Minibinder variants against a glycosyltransferase subfamily 4-like domain protein

The target was a bacterial glycosyltransferase subfamily 4-like N-terminal domain-containing protein.

Target sequence: MKILIDARLYGLENAGLGRYVMNLVRQLQKLDSENKYTVLLRKKYFNSLKFSKNWQKILADYSHYSLAEQTNLPRIIANQSPDLVHFPHFNVPLAFRGKYVVTIHDILMHKQKGKEATTLSLPKYLIKRAGYKMVFTKAVRGATKIIVPSHFVKKEIVDSYRLDPNKVTVIYEGVGL

Starting minibinder: SSFDNFDEDSIRAFREALDLLQEVLDEIREQLREARADGDEERYRKYMDYAEQVMQILEIVERNGVPERVRRVVRRLAAEAEGLL

Structure prediction before any mutation:
Amino acid sequence: MKILIDARLYGLENAGLGRYVMNLVRQLQKLDSENKYTVLLRKKYFNSLKFSKNWQKILADYSHYSLAEQTNLPRIIANQSPDLVHFPHFNVPLAFRGKYVVTIHDILMHKQKGKEATTLSLPKYLIKRAGYKMVFTKAVRGATKIIVPSHFVKKEIVDSYRLDPNKVTVIYEGVGL
Amino acid sequence: SSFDNFDEDSIRAFREALDLLQEVLDEIREQLREARADGDEERYRKYMDYAEQVMQILEIVERNGVPERVRRVVRRLAAEAEGLL
Repeated sequence: MKILIDARLYGLENAGLGRYVMNLVRQLQKLDSENKYTVLLRKKYFNSLKFSKNWQKILADYSHYSLAEQTNLPRIIANQSPDLVHFPHFNVPLAFRGKYVVTIHDILMHKQKGKEATTLSLPKYLIKRAGYKMVFTKAVRGATKIIVPSHFVKKEIVDSYRLDPNKVTVIYEGVGL
Repeated sequence: SSFDNFDEDSIRAFREALDLLQEVLDEIREQLREARADGDEERYRKYMDYAEQVMQILEIVERNGVPERVRRVVRRLAAEAEGLL
């Protein structure tokens, strides 16, 4: 099976999301020698990271929440012809049509309102907020499975989107994260 | 599951996003008018860029998965953004 992981958040500078991606990639290398893996990386880590024999890396140096991401990432992914994609956060391109699993860490962006939540100018804030609402909605509706870190997040997303609870799987993040 | 099966909460989320984009388009229209009147080329270019971003978002959304019940609104807003360019 060919599995592609959007690992662009790899790195401690991305806090909890970065730690999640780093641990995900490390654990899969230890546990799964049967599948072929492709990871998308930002420029910072692309040259320095080394992977197991069944892994390859692709440079995808696009900022999250950008229009360039929305237009370019689906093409880069399609060129790899993966059987499954793992998006380790809700940022799934709207144009992506493949089979995927998404990890939803929380729904804090659903609860935030007002400009004080960001330093962006008002037009940029409103555009980004609109994009967020649409991307998140499609990310949860189009996923084959949704991974969440707790039963609290599972309840919130199942209730908010009236999802089949069997679509949502709780996988606790490890203590060593 | 496919993009074709949207529940009421998903439709509401899309509608709220479209309301935000309408608010942005109304501001862009006014700012372009003022920038042209003032000869403010920098502000004019900046707000044209916002209009392009709005149009691109709406075109991507329409092509790849808009709830049917809001498709007409998506098309209308995209046409408004295109008309500013």

All structures and effects on binding described here were computed, and none has been tested by experiment.

The first candidate put A17M into the starting binder, which served as the initial reference. The swap was predicted to impair binding severely. A17, in the binder's first helix, had rested against target A130, K133 and M134, and with methionine there the complex could not be modeled reliably. The longer side chain probably did not fit where the two helices came so close. The reference kept alanine.

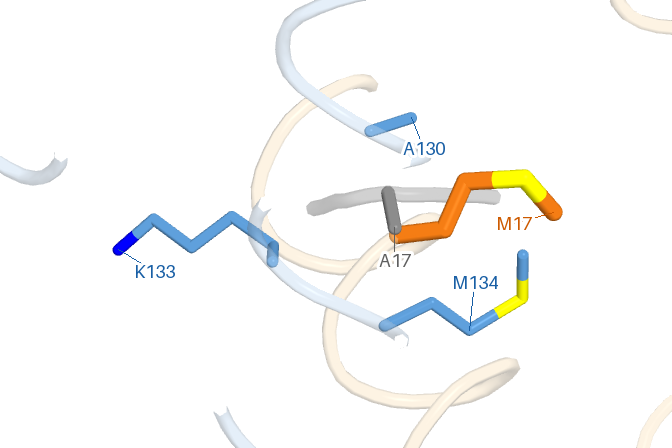
A17M beside target A130, K133 and M134, with the old side chain in gray, the new one in orange and target residues in blue. Throughout, dashed lines are the polar contacts of just the one model drawn; the text goes by what most predictions agree on, which may be fewer bonds.

I57F, in the binder's second helix, was expected to make little difference. Isoleucine had touched target L67, while phenylalanine also reached target L94, G131 and M134. Elsewhere, binder L18 met target M134 and binder I60 met target T71. There was apparently room for a ring on this largely nonpolar surface, but the wider contact brought no predicted gain, and the swap was dropped.

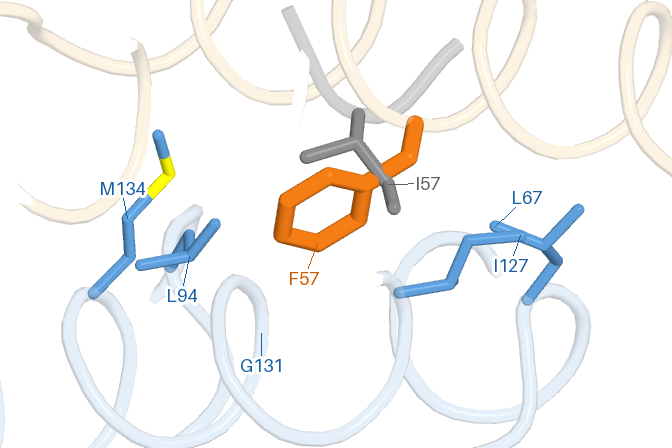
I57F with target L67, L94, I127, G131 and M134.

For V54M, one turn earlier in the same helix, the predicted effect was strongly negative. Valine had made a compact hydrophobic contact with target I127, whereas the methionine candidate had no dependable placement on the target. Both side chains are nonpolar, so length or shape was the likelier problem. Valine stayed.

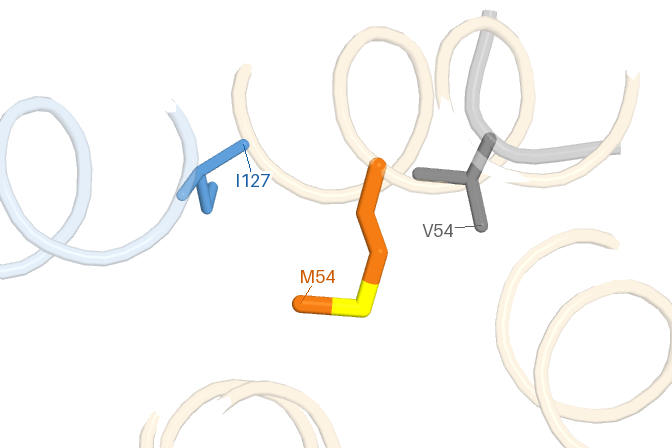
V54M next to target I127.

V54Y placed an aromatic ring at that position and was predicted to destabilize the complex greatly. Again, no credible bound arrangement replaced the one in which valine met target I127. Together, the two swaps suggested a space too tight for much more than valine, and the reference was unchanged.

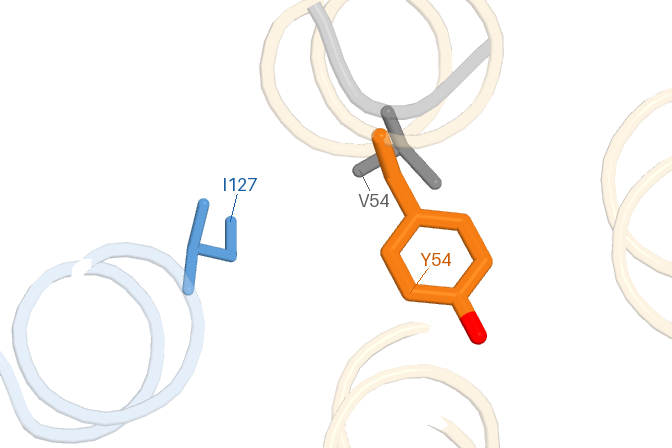
V54Y next to target I127.

At the binder's N-terminus, S1Y had an essentially neutral predicted effect. Neither serine nor tyrosine held a lasting contact with the target, so the added aromatic surface seemed to go unused. It was not carried forward.

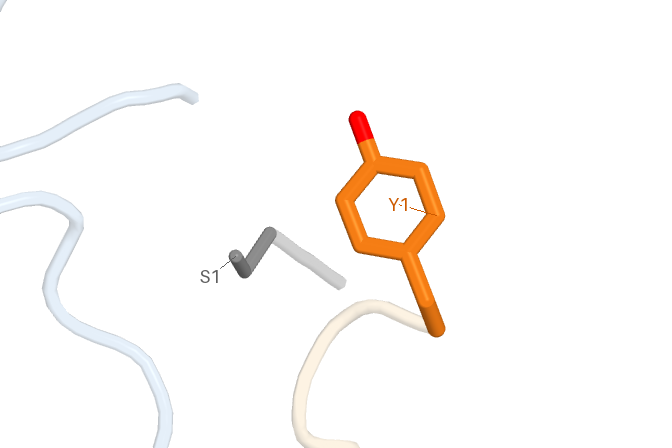
S1Y with the old binder laid onto the new pose and no target residue near enough to draw.

E16Y, in the first helix, was expected neither to help nor to hurt. Glutamate had lain along target K133 and formed a salt bridge with it. Tyrosine kept the contact without the charge pairing, and binder D9 settled against target R162. These contacts may have made up for the lost bridge in this background. The starting design remained the reference.

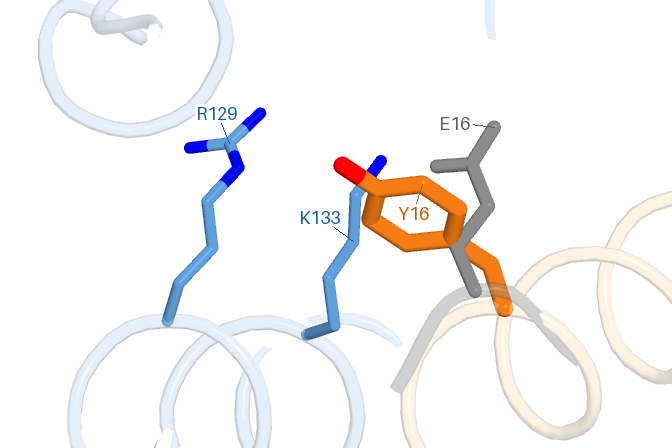
E16Y with target R129 and K133.

The next candidate, N5V in the binder's N-terminal loop, was predicted to improve binding. Asparagine had made no consistent contact with the target, and valine only grazed target R141. So light a touch hardly explained the result, although a β-branched residue might have restricted the loop in a useful way. This candidate became the reference.

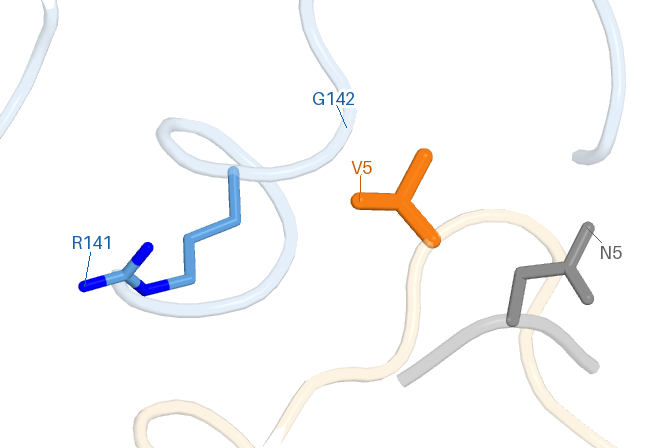
N5V near target R141 and G142, with the old binder laid onto the new pose.

E16Y was then tried with V5 in place, and its predicted effect was strongly negative. Tyrosine still lay against target K133 and gained a hydrogen bond to target R129, but the salt bridge was gone, and binder R12 came close to the likewise positive target R162. Lost attraction and added repulsion could have contributed. Since the same swap had been neutral earlier, its cost seemed to depend on the rest of the binder. E16 was retained.

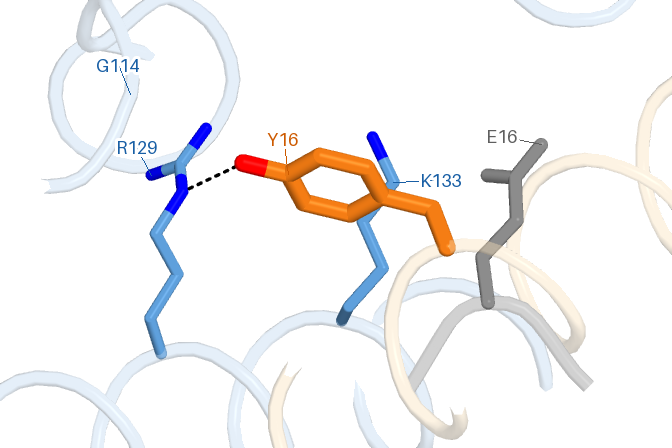
E16Y with target G114, R129 and K133.

Back in the loop, V5D was expected to hurt. Although aspartate could in principle pair with target R141, it formed no persistent contact, and valine's light touch on that residue disappeared. Binder V24 also lost contact with target P123, hinting that the loop influenced how the distant part of the helix sat. The reference kept V5.

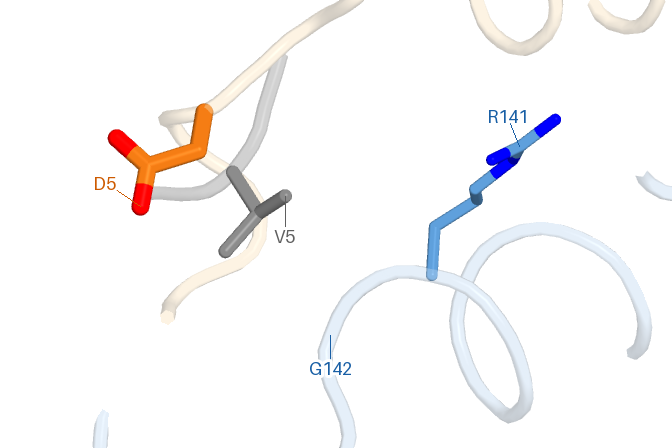
V5D near target R141 and G142.

F14I, in the first helix, was predicted to impair binding by a wide margin. The phenyl ring had covered target M134 and T137, while isoleucine made no sustained contact with the target. Hydrophobicity alone was apparently insufficient here, and the position seemed to need the ring's reach. The swap was discarded.

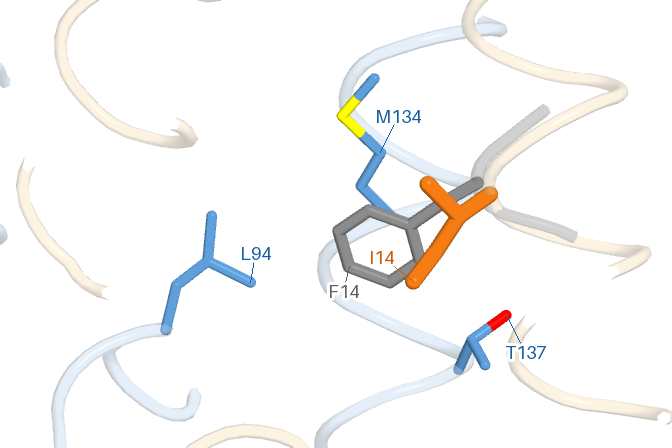
F14I with target L94, M134 and T137.

Farther along that helix, V24A was predicted to stabilize the complex. Valine had touched target P123, L126 and I127, and alanine kept only P123 and L126. Around it, however, binder L21 reached target I127, binder E27 reached target L122 and binder I28 reached target P123, while binder Y50 came away from target I127. The smaller side chain probably let the first helix settle closer to the target helix. N5V+V24A became the reference.

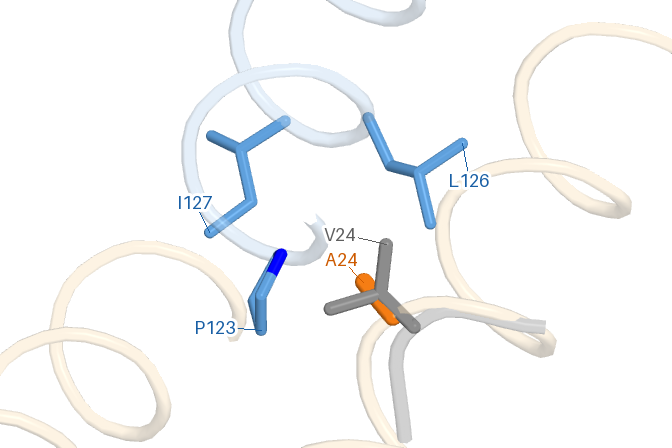
V24A with target P123, L126 and I127.

With E16W, the predicted effect was negative. Tryptophan leaned on target K133 but could not replace glutamate's salt bridge. Binder D9 and L18 gained contacts with target R162 and M134, respectively, while binder N64 lost its contact with target L94 and its hydrogen bond to the backbone of target A95. As with tyrosine, a ring seemed at best an even trade for the charge pair, so glutamate stayed.

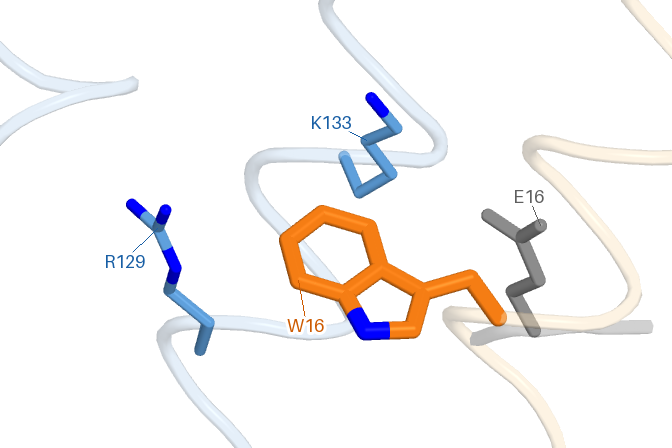
E16W with target R129 and K133.

S1W left predicted binding about where it was. In this reference, the terminal serine had brushed target R141, G142, A143 and K167, whereas tryptophan lay against target K138. Binder L18 gained target M134, but binder I60 lost target Q70, and binder N64 lost both its contact with target L94 and its hydrogen bond to target A95. The gains and losses may have canceled, and the swap was not kept.

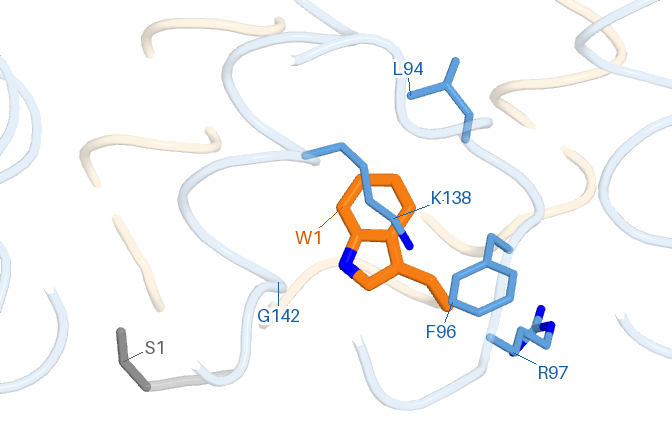
S1W with target L94, F96, R97, K138 and G142, the old binder laid onto the new pose.

N64A, at the end of the second helix, was expected to help. Like asparagine, alanine sat against target L94 and A95 and hydrogen-bonded through its backbone to target R97. The side-chain hydrogen bond to the backbone of target A95 was lost, as was the contact between binder I60 and target L94. The contacts therefore did not explain the gain, though a small, helix-favoring side chain may have suited this nonpolar spot better than an amide. N5V+V24A+N64A became the reference.

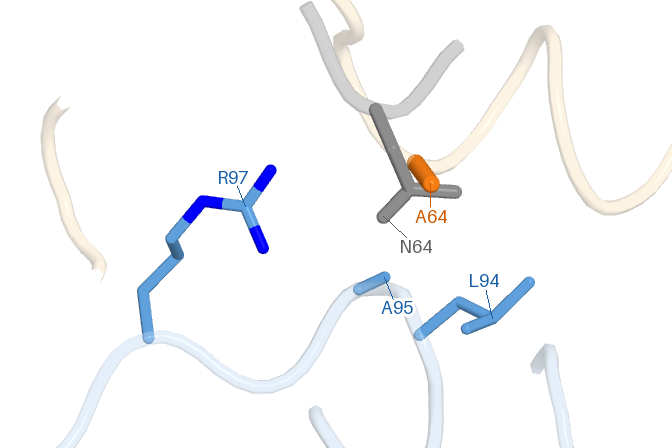
N64A with target L94, A95 and R97.

No appreciable change in binding was predicted for D4N in the N-terminal loop. Aspartate had made only glancing contact with target R97, and asparagine had no regular partner. The charge apparently contributed little there, and the reference stood.

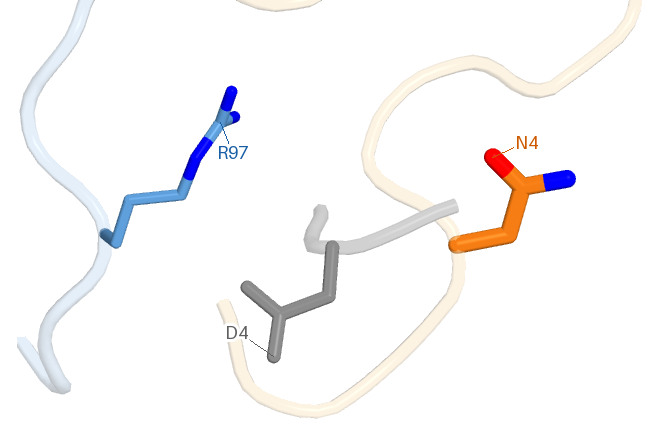
D4N near target R97.

A64E was predicted to destabilize the complex. Glutamate preserved the contacts with target L94 and A95 and the backbone hydrogen bond to target R97, and it added a salt bridge to that arginine. Nothing in those contacts accounted for the decline. One possibility was that stripping water from a carboxylate beside nonpolar residues cost more than the bridge returned, which would also fit alanine's advantage over asparagine. Alanine was kept.

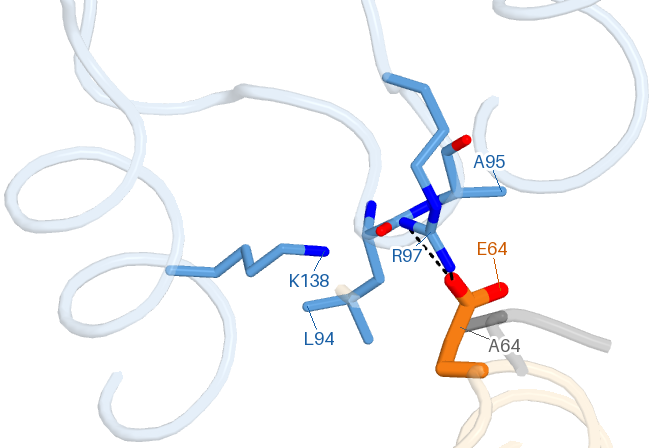
A64E with target L94, A95, R97 and K138.

The predicted effect of I28S, in the first helix, was close to neutral. Isoleucine had pressed against target P123, which serine only skimmed. Binder Y50 and I60 regained target I127 and L94, respectively, while binder Q53 lost a hydrogen bond to target K124. The isoleucine contact seemed dispensable, or was offset by these shifts. The swap was not adopted.

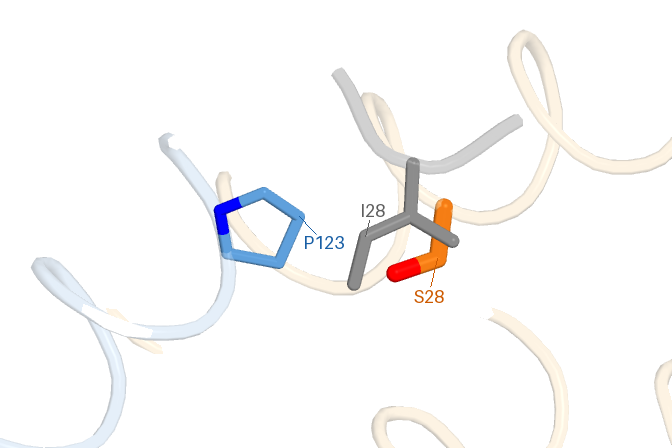
I28S next to target P123.

A13N, near the start of the first helix, was expected to leave binding much the same. Alanine had touched target T137, and asparagine kept that contact, added a hydrogen bond to it and reached target K133. The new bond may simply have replaced ones that both groups otherwise made with water. The reference kept alanine.

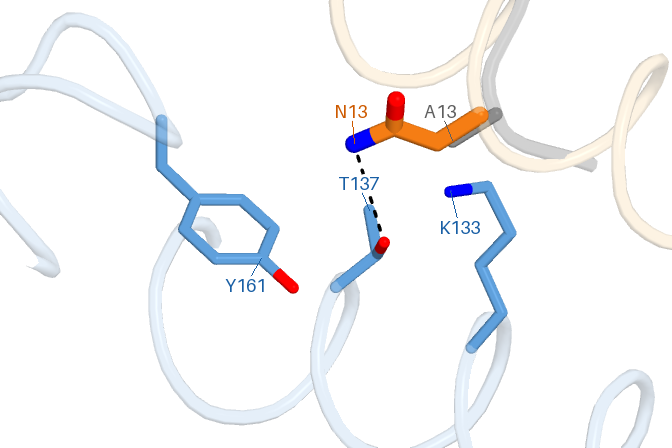
A13N with target K133, T137 and Y161.

The best design overall was N5V+V24A+N64A. Together, these swaps were predicted to improve binding greatly over the start, and the interface was modeled with confidence.

Final minibinder: SSFDVFDEDSIRAFREALDLLQEALDEIREQLREARADGDEERYRKYMDYAEQVMQILEIVERAGVPERVRRVVRRLAAEAEGLL

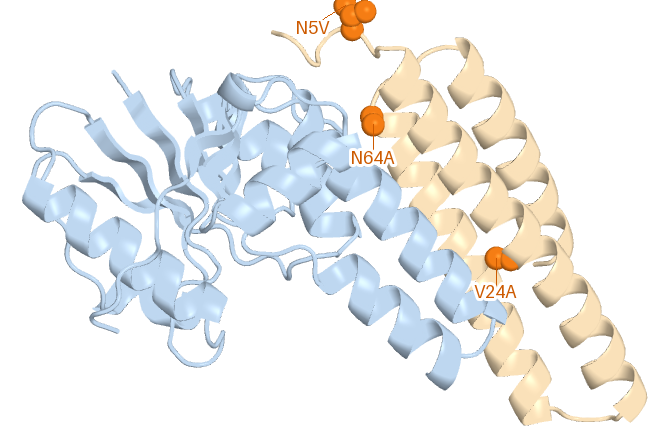
The whole final complex, with the target in pale blue, the binder in pale orange and the side chains that differ from the start as orange spheres.

Taken together, the predictions favored a binder whose first helix fitted closely along the target helix running from L122 to G142. That meant small side chains at binder positions 17 and 24, phenylalanine at 14 to reach target M134, and a compact valine at 54 in the second helix against target I127. Binder L20, L21, Y47, Y50, I60 and V61 filled out the modeled contact surface, though they were never varied. Alanine was preferred at binder position 64, beside target L94 and A95, and valine at position 5, for reasons the contacts left unclear.

Around this core, acidic binder residues met basic target residues: E16 paired with target K133, D7 with target R141, and D9 with target R141 and R162. Of those, only E16 was varied, and aromatic replacements ranged from neutral to very harmful in the predictions. The models also argued against larger side chains at binder positions 17 and 54, isoleucine in place of the ring at 14, and acidic residues at 5 and 64. Extra contacts at positions 1, 13 and 57 brought no predicted benefit, so a close fit appeared to matter more than added bulk or hydrogen bonds.